The target is a DUF4102 domain-containing protein from Enterobacteriaceae.

Target sequence: MALTDLAIRHARLLGKAYRLSDCHGLYIQVNPSGSKLWYLKFRFGNKKNRMALGPYPLISLVLAREKQADRRRLILEGINPAEKRREEKRGGEPLYTLSPWRANGSPAT

Starting minibinder sequence: SLSPELKNAIPLIVSSLVEGRITKEEALRLLSKYGLTVEDAVREFRSLIENEDNPDDARELAEYLRRFLRIVNAQ

Co-folded model of the target and the binder:
Amino acid sequence: MALTDLAIRHARLLGKAYRLSDCHGLYIQVNPSGSKLWYLKFRFGNKKNRMALGPYPLISLVLAREKQADRRRLILEGINPAEKRREEKRGGEPLYTLSPWRANGSPAT
Amino acid sequence: SLSPELKNAIPLIVSSLVEGRITKEEALRLLSKYGLTVEDAVREFRSLIENEDNPDDARELAEYLRRFLRIVNAQ
Repeated sequence: MALTDLAIRHARLLGKAYRLSDCHGLYIQVNPSGSKLWYLKFRFGNKKNRMALGPYPLISLVLAREKQADRRRLILEGINPAEKRREEKRGGEPLYTLSPWRANGSPAT
Repeated sequence: SLSPELKNAIPLIVSSLVEGRITKEEALRLLSKYGLTVEDAVREFRSLIENEDNPDDARELAEYLRRFLRIVNAQ
């Protein structure tokens, strides 16, 4: 069942991180601290991948769905979204100091 | 105590029904699937309202609860 903003805003905080699923591999992780982080699970080649999309509510549900749709389009075009994002971030910080994701791997948690 | 999925199922089902994303019948089936009743949904929303420090958010929760009850009690 697709998420709603009400459900996300009022998600209960627990002693461990847990996930609320939307559609098409989009989910939000609810941390014990109260932080809520969007992730996208996807497949590229024969590998399962995960990438962070940003914090809620700065990244709204609507915006998270738009980011998910954009990444799905890249996958259909044969472009790995995680690799493309890594290339776009190189100007700000060296890759070896970022551990979130790889071309074919899951992001670090 | 309830699992994270059960604790969060109520706001999701209620808001989905109130926002017109699912039907009354589907909302009742989903509640039943989780072993939840309409009374459980009322209790959870009362708890959310009671613990909400932001008055605009508390009013929104109360409005969602009111609309939910209107829909489920319409028959």

Every structure and every outcome described here is computed, and none has been measured.

The first step is N51E, in the binder's third helix, where Asn51 has no lasting contact with the target. Predicted affinity rises. The new glutamate forms a salt bridge with the target's Arg12, while binder Lys7 stops packing against that arginine. The likely reason for the gain is that a longer, negatively charged side chain can reach and complement a positive group. N51E is carried forward, and this design becomes the parent, the best so far and the basis for further substitutions.

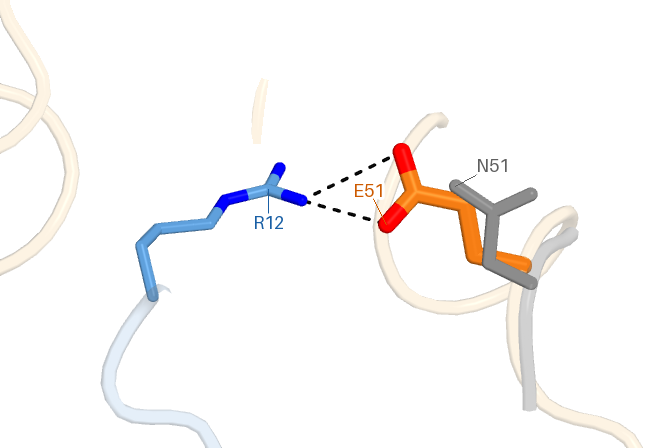
N51E beside the target's Arg12, with the old side chain in gray, the new one in orange and target residues in blue. Throughout, dashed lines are the polar contacts of just the one model drawn; the text counts only contacts that most of the models share.

In the second helix, binder Leu30 rests against the target's Met1, and L30R replaces it with arginine. The variant comes out behind in the prediction. Arg30 still lies against Met1, but binder Ile22 loses its contact with that methionine, and binder Glu19 gains one with target Thr4. A nonpolar methionine is probably better served by leucine than by a charged neighbor. Leu30 stays.

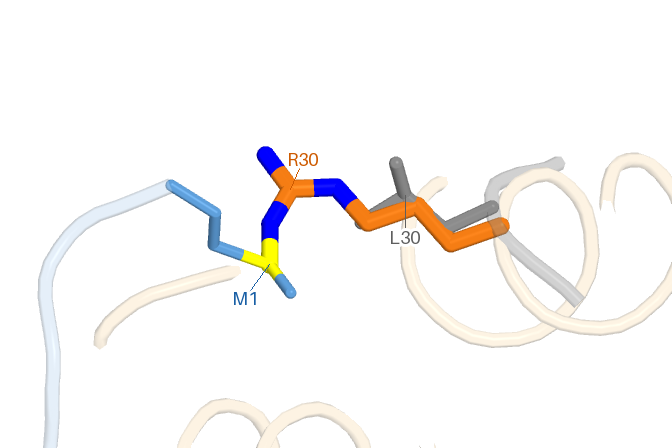
L30R with the target's Met1.

E51L exchanges the binder glutamate that pairs with target Arg12 for a leucine. This is expected to reduce affinity sharply. Leu51 finds no stable partner, and binder Lys7 returns to Arg12. Neither asparagine nor leucine engages the target from this position, which suggests that the negative charge is what makes it useful. The parent keeps Glu51.

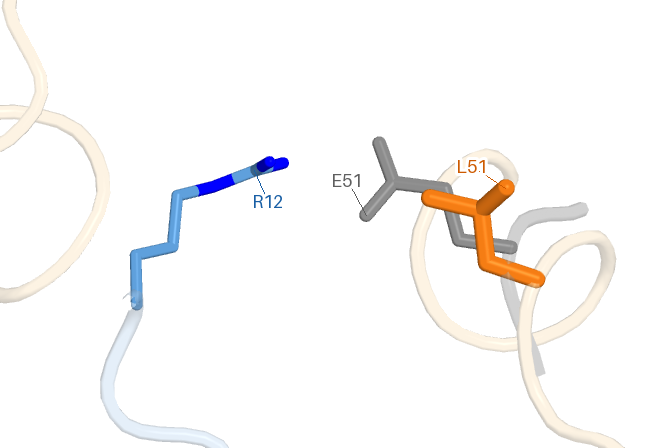
E51L with the target's Arg12.

Binder Tyr64, in the fourth helix, packs against the target's Leu6. With Y64E, the predicted effect is strongly negative. The variant cannot be placed on the target with confidence, so its contacts are unknown. Presumably the broad aromatic ring covers Leu6 in a way that a charged carboxylate cannot, and the tyrosine is retained.

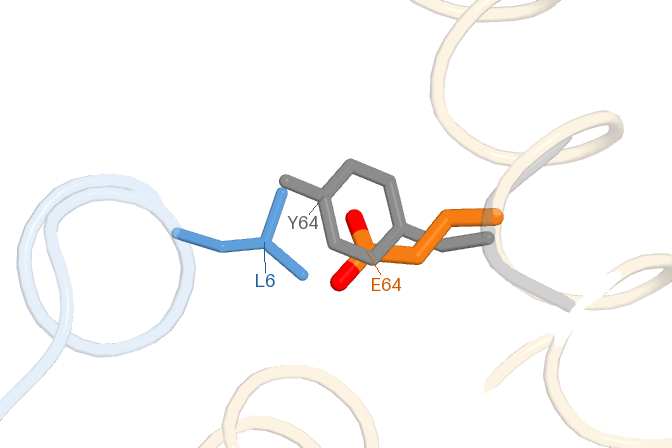
Y64E, laid onto the parent's pose, with the target's Leu6.

The next step, K7I, is in the binder's first helix, where Lys7 holds its positive charge close to that of target Arg12. The substitution is expected to enhance affinity. Ile7 packs against both Arg12 and Leu14 of the target, so the gain plausibly comes from trading repulsion for nonpolar contact.

Other contacts shift too. Binder Pro4 moves from target Leu14 toward Tyr18, binder Leu12 picks up target Thr4, and target Arg12 loses its packing with binder Asn8 and its salt bridge with Glu51 in this model. K7I joins N51E in the parent.

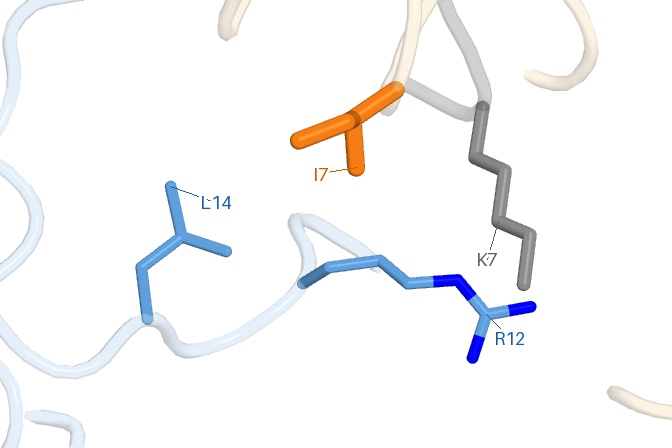
K7I with the target's Arg12 and Leu14.

One turn along the same helix, binder Pro11 only grazes the target's Leu6 and Ala7. P11V puts a valine there, and the design comes out ahead in the prediction. Val11 sits firmly against both residues. Its branched nonpolar side chain suits this patch, and it also restores the backbone NH that proline lacks, which may steady the helix.

Around it, binder Pro4 leaves target Tyr18 for Arg12 and Leu14, and binder Glu19 meets target Thr4. Binder Ile7 lets go of target Leu14, and binder Asn8 of target Ala11. The parent now carries N51E, K7I and P11V.

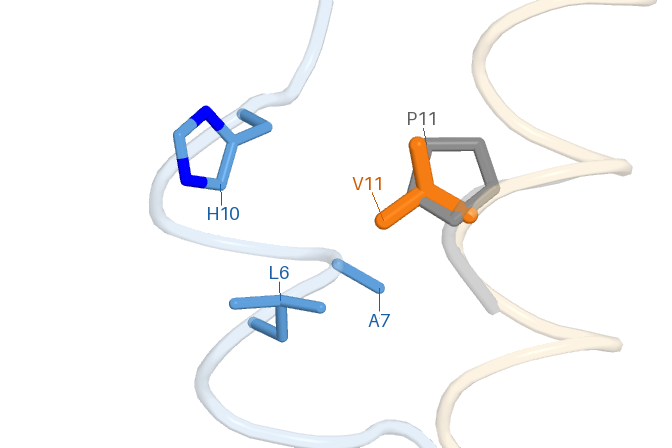
P11V with the target's Leu6, Ala7 and His10.

E52D shortens an acidic side chain in a binder loop, where Glu52 just brushes the target's His10. Predicted affinity is essentially unchanged. Asp52 makes the same glancing contact, and keeping the charge at such a peripheral position probably leaves little to gain or lose. The substitution is not adopted.

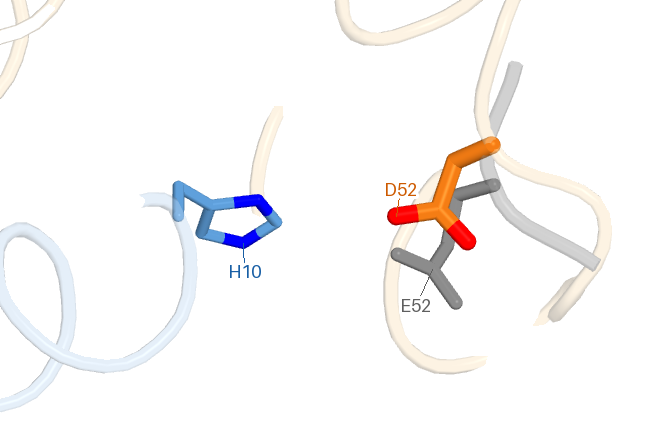
E52D with the target's His10.

Binder Leu12, in the first helix, nestles among the target's Met1, Leu3, Thr4 and Ala7. When L12R introduces an arginine, predicted affinity falls steeply. No reliable binding arrangement emerges for the variant. The site is largely nonpolar, and a long, charged side chain would likely be hard to fit and costly to take out of water. The parent is unchanged.

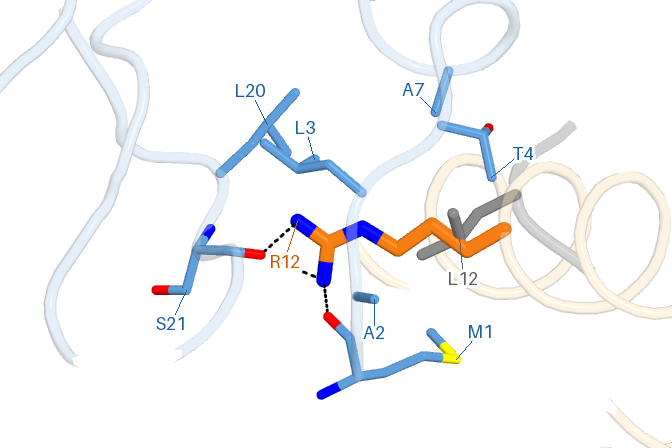
L12R with target residues including Met1, Leu3, Thr4 and Ala7.

L61R also turns a leucine into an arginine, this time in the binder's fourth helix, where Leu61 touches the target's Leu6 and His10. The variant comes out far behind in the prediction. Arg61 packs against His10 and forms a hydrogen bond with it, but no longer contacts Leu6. A new hydrogen bond can be a poor trade: here it apparently fails to repay the loss of nonpolar packing. Leu61 is kept.

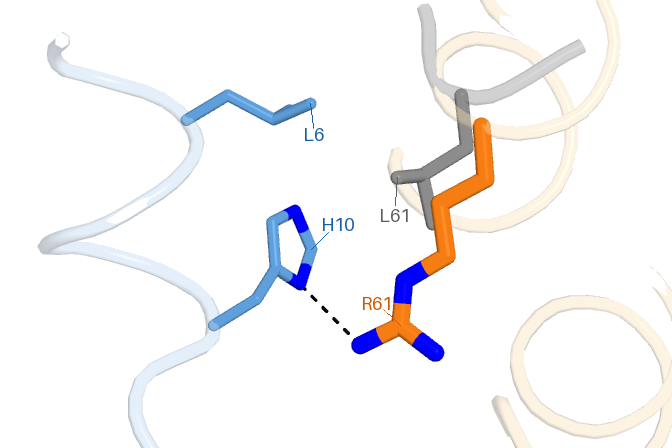
L61R with the target's Leu6 and His10.

V11G removes the binder side chain that lies against target Leu6 and Ala7. The predicted effect is negative and large, and the position of the binder on the target becomes uncertain. Glycine offers nothing to pack with and tends to loosen a helix. Both proline and glycine are poor helix formers, so valine's advantage over them could lie in the backbone as well as in the contact. Val11 remains.

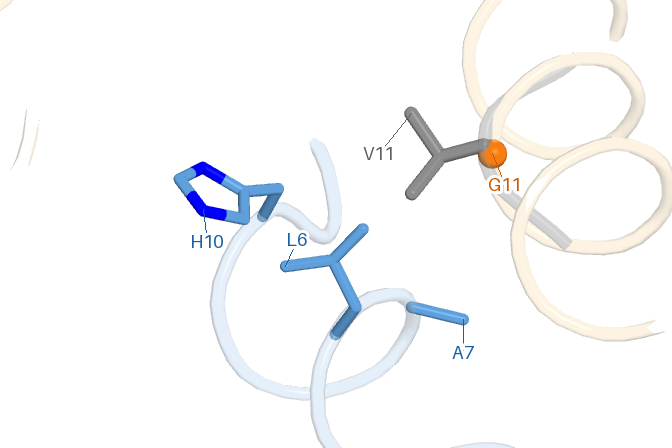
V11G, laid onto the parent's pose, with the target's Leu6, Ala7 and His10.

With L61F, the binder leucine that contacts target Leu6 and His10 becomes a larger, aromatic residue. Predicted affinity falls, though less than it does with arginine. Phe61 keeps both partners, while binder Asn8 gains packing with target Arg12 and binder Asp57 with His10. These contacts do not explain the loss. One possibility is that the position needs leucine's shape as well as its nonpolar character. The parent again keeps Leu61.

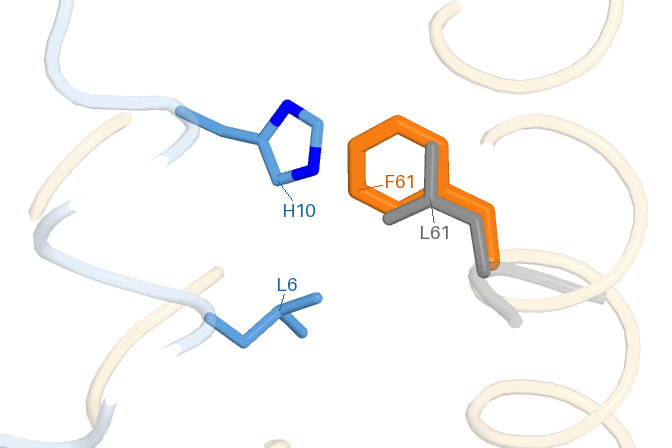
L61F with the target's Leu6 and His10.

L12A trims the binder leucine set among target Met1, Leu3, Thr4 and Ala7 down to a methyl group. A large reduction in affinity is expected, and the prediction yields no dependable pose. Alanine is uncharged and favors helices, so the likely problem is the space it leaves empty. Taken with L12R, this suggests that the site needs a side chain that is both nonpolar and large enough to fill it. Leu12 is retained.

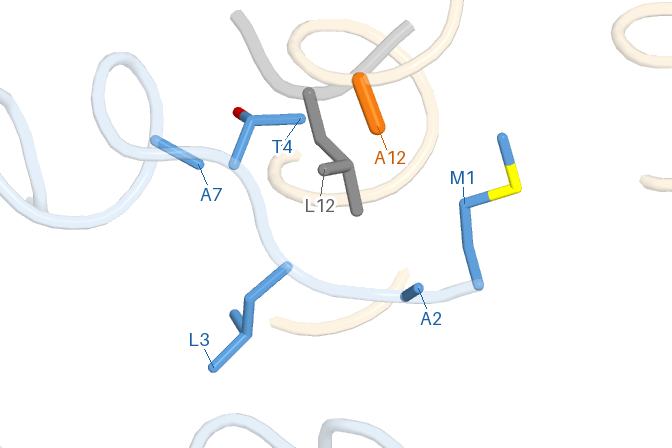
L12A with the target's Met1, Ala2, Leu3, Thr4 and Ala7.

Binder Glu60, in the fourth helix, lies against the target's Leu6 and forms a salt bridge with its Arg9. After E60P, predicted affinity drops a long way, and the modelled complex is too uncertain to read. Proline removes the negative charge and may also distort the helix that carries Leu61 and Tyr64. This step cannot separate the two effects. Glu60 stays in place.

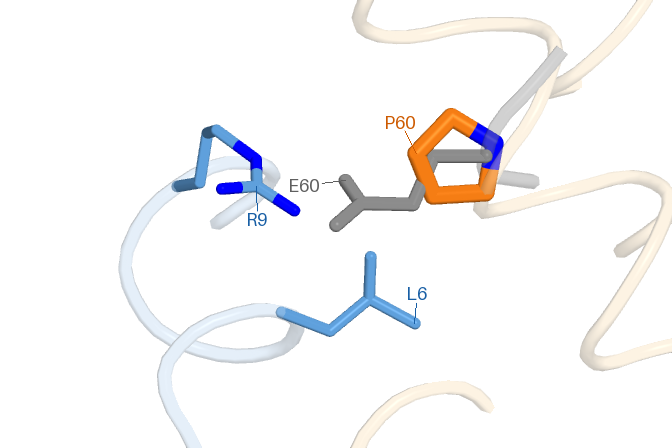
E60P with the target's Leu6 and Arg9.

R21Q neutralizes a binder loop residue, Arg21, whose positive charge lies near the target's Arg65. The variant comes out level with the parent in the prediction. Gln21 makes only faint contact with target Ala2, Leu3 and Thr4. Removing a like charge is evidently not always enough; perhaps this repulsion is weak, and unlike Ile7 the replacement adds no firm packing. R21Q is not carried forward.

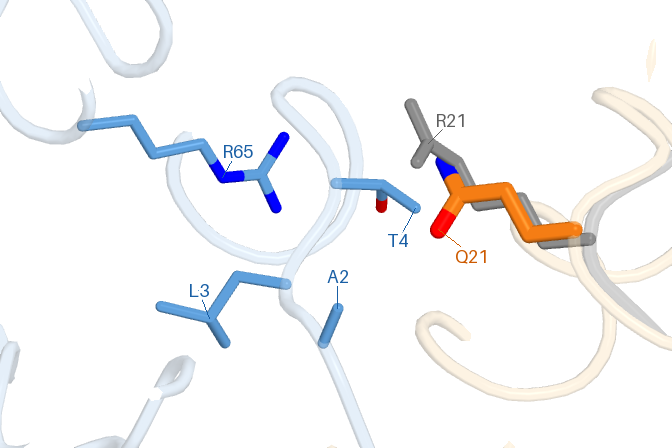
R21Q with the target's Ala2, Leu3, Thr4 and Arg65.

E52P places a proline in the binder loop where Glu52 lightly touches target His10. The predicted effect is about neutral. Pro52 has no persistent contact with the target, but binder Asp57 now packs against His10. Binder Asp53 also forms a salt bridge with target Arg12, replacing the one from Glu51, which is present again in the parent's model. One acid may simply compensate for the other. As with aspartate, position 52 seems tolerant, and the parent keeps Glu52.

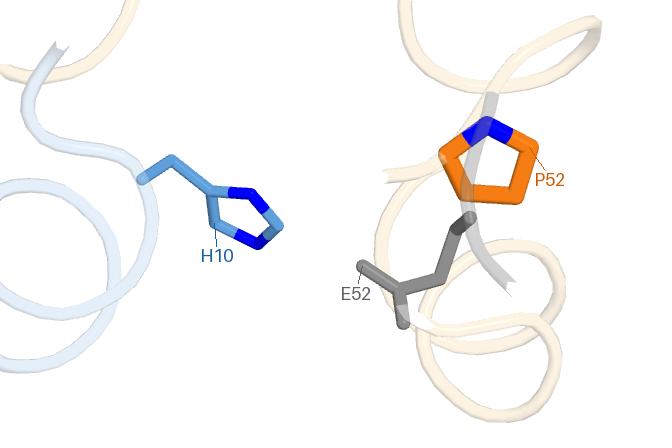
E52P with the target's His10.

Y64D substitutes a short acidic side chain for the binder tyrosine that covers target Leu6. It is expected to reduce affinity substantially. Asp64 hardly reaches the leucine. Both acids tried here fare badly, which supports the inference that Leu6 needs a broad, uncharged surface against it. Tyr64 is kept.

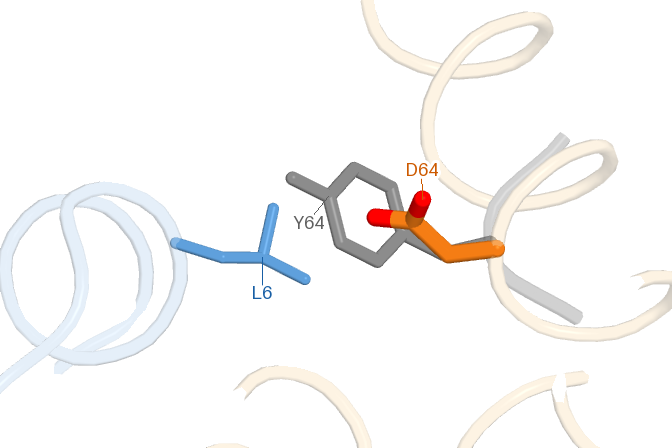
Y64D with the target's Leu6.

The best design overall carries K7I, P11V and N51E. It comes out far ahead of the starting design in the prediction, and its interface is modelled with confidence.

Final minibinder sequence: SLSPELINAIVLIVSSLVEGRITKEEALRLLSKYGLTVEDAVREFRSLIEEEDNPDDARELAEYLRRFLRIVNAQ

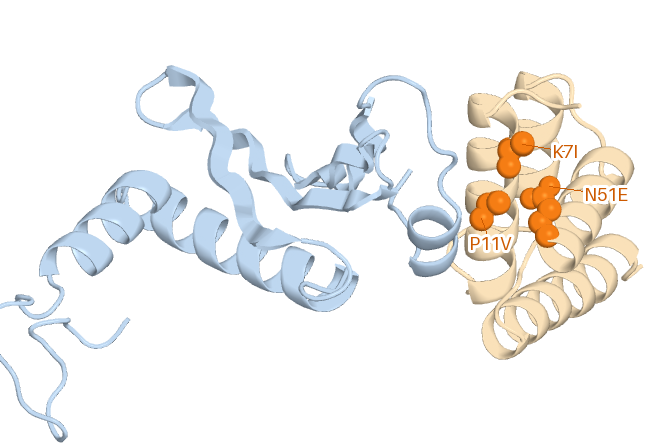
The whole final complex, with the target in pale blue, the binder in pale orange and the side chains that differ from the start as orange spheres.

For this target, the predictions favor close nonpolar packing around its N-terminal residues. Binder position 12 does best with a full-sized hydrophobic side chain, leucine, among target Met1, Leu3, Thr4 and Ala7, and Leu30 adds contact with Met1. Target Leu6 is surrounded by binder Val11, Phe45, Leu61 and Tyr64. Of the residues tried, valine is preferred at 11, leucine at 61 and the aromatic tyrosine at 64.

Around this core, the predictions favor acids facing the target's arginines, with binder Glu51 near Arg12 and Glu60 near Arg9, and a nonpolar isoleucine over lysine at binder position 7. Binder Asn8 forms hydrogen bonds with target Tyr18 and the backbone of Arg12, and binder Ser15 with target Thr4, although neither was varied. Binder loop positions 21 and 52 appear indifferent to the substitutions tried.

The changes to avoid, according to the predictions, are charged side chains at binder positions 12, 30, 61 and 64, very small ones at 11 and 12, an aromatic ring at 61, leucine in place of the acid at 51, and proline at helical positions 11 and 60.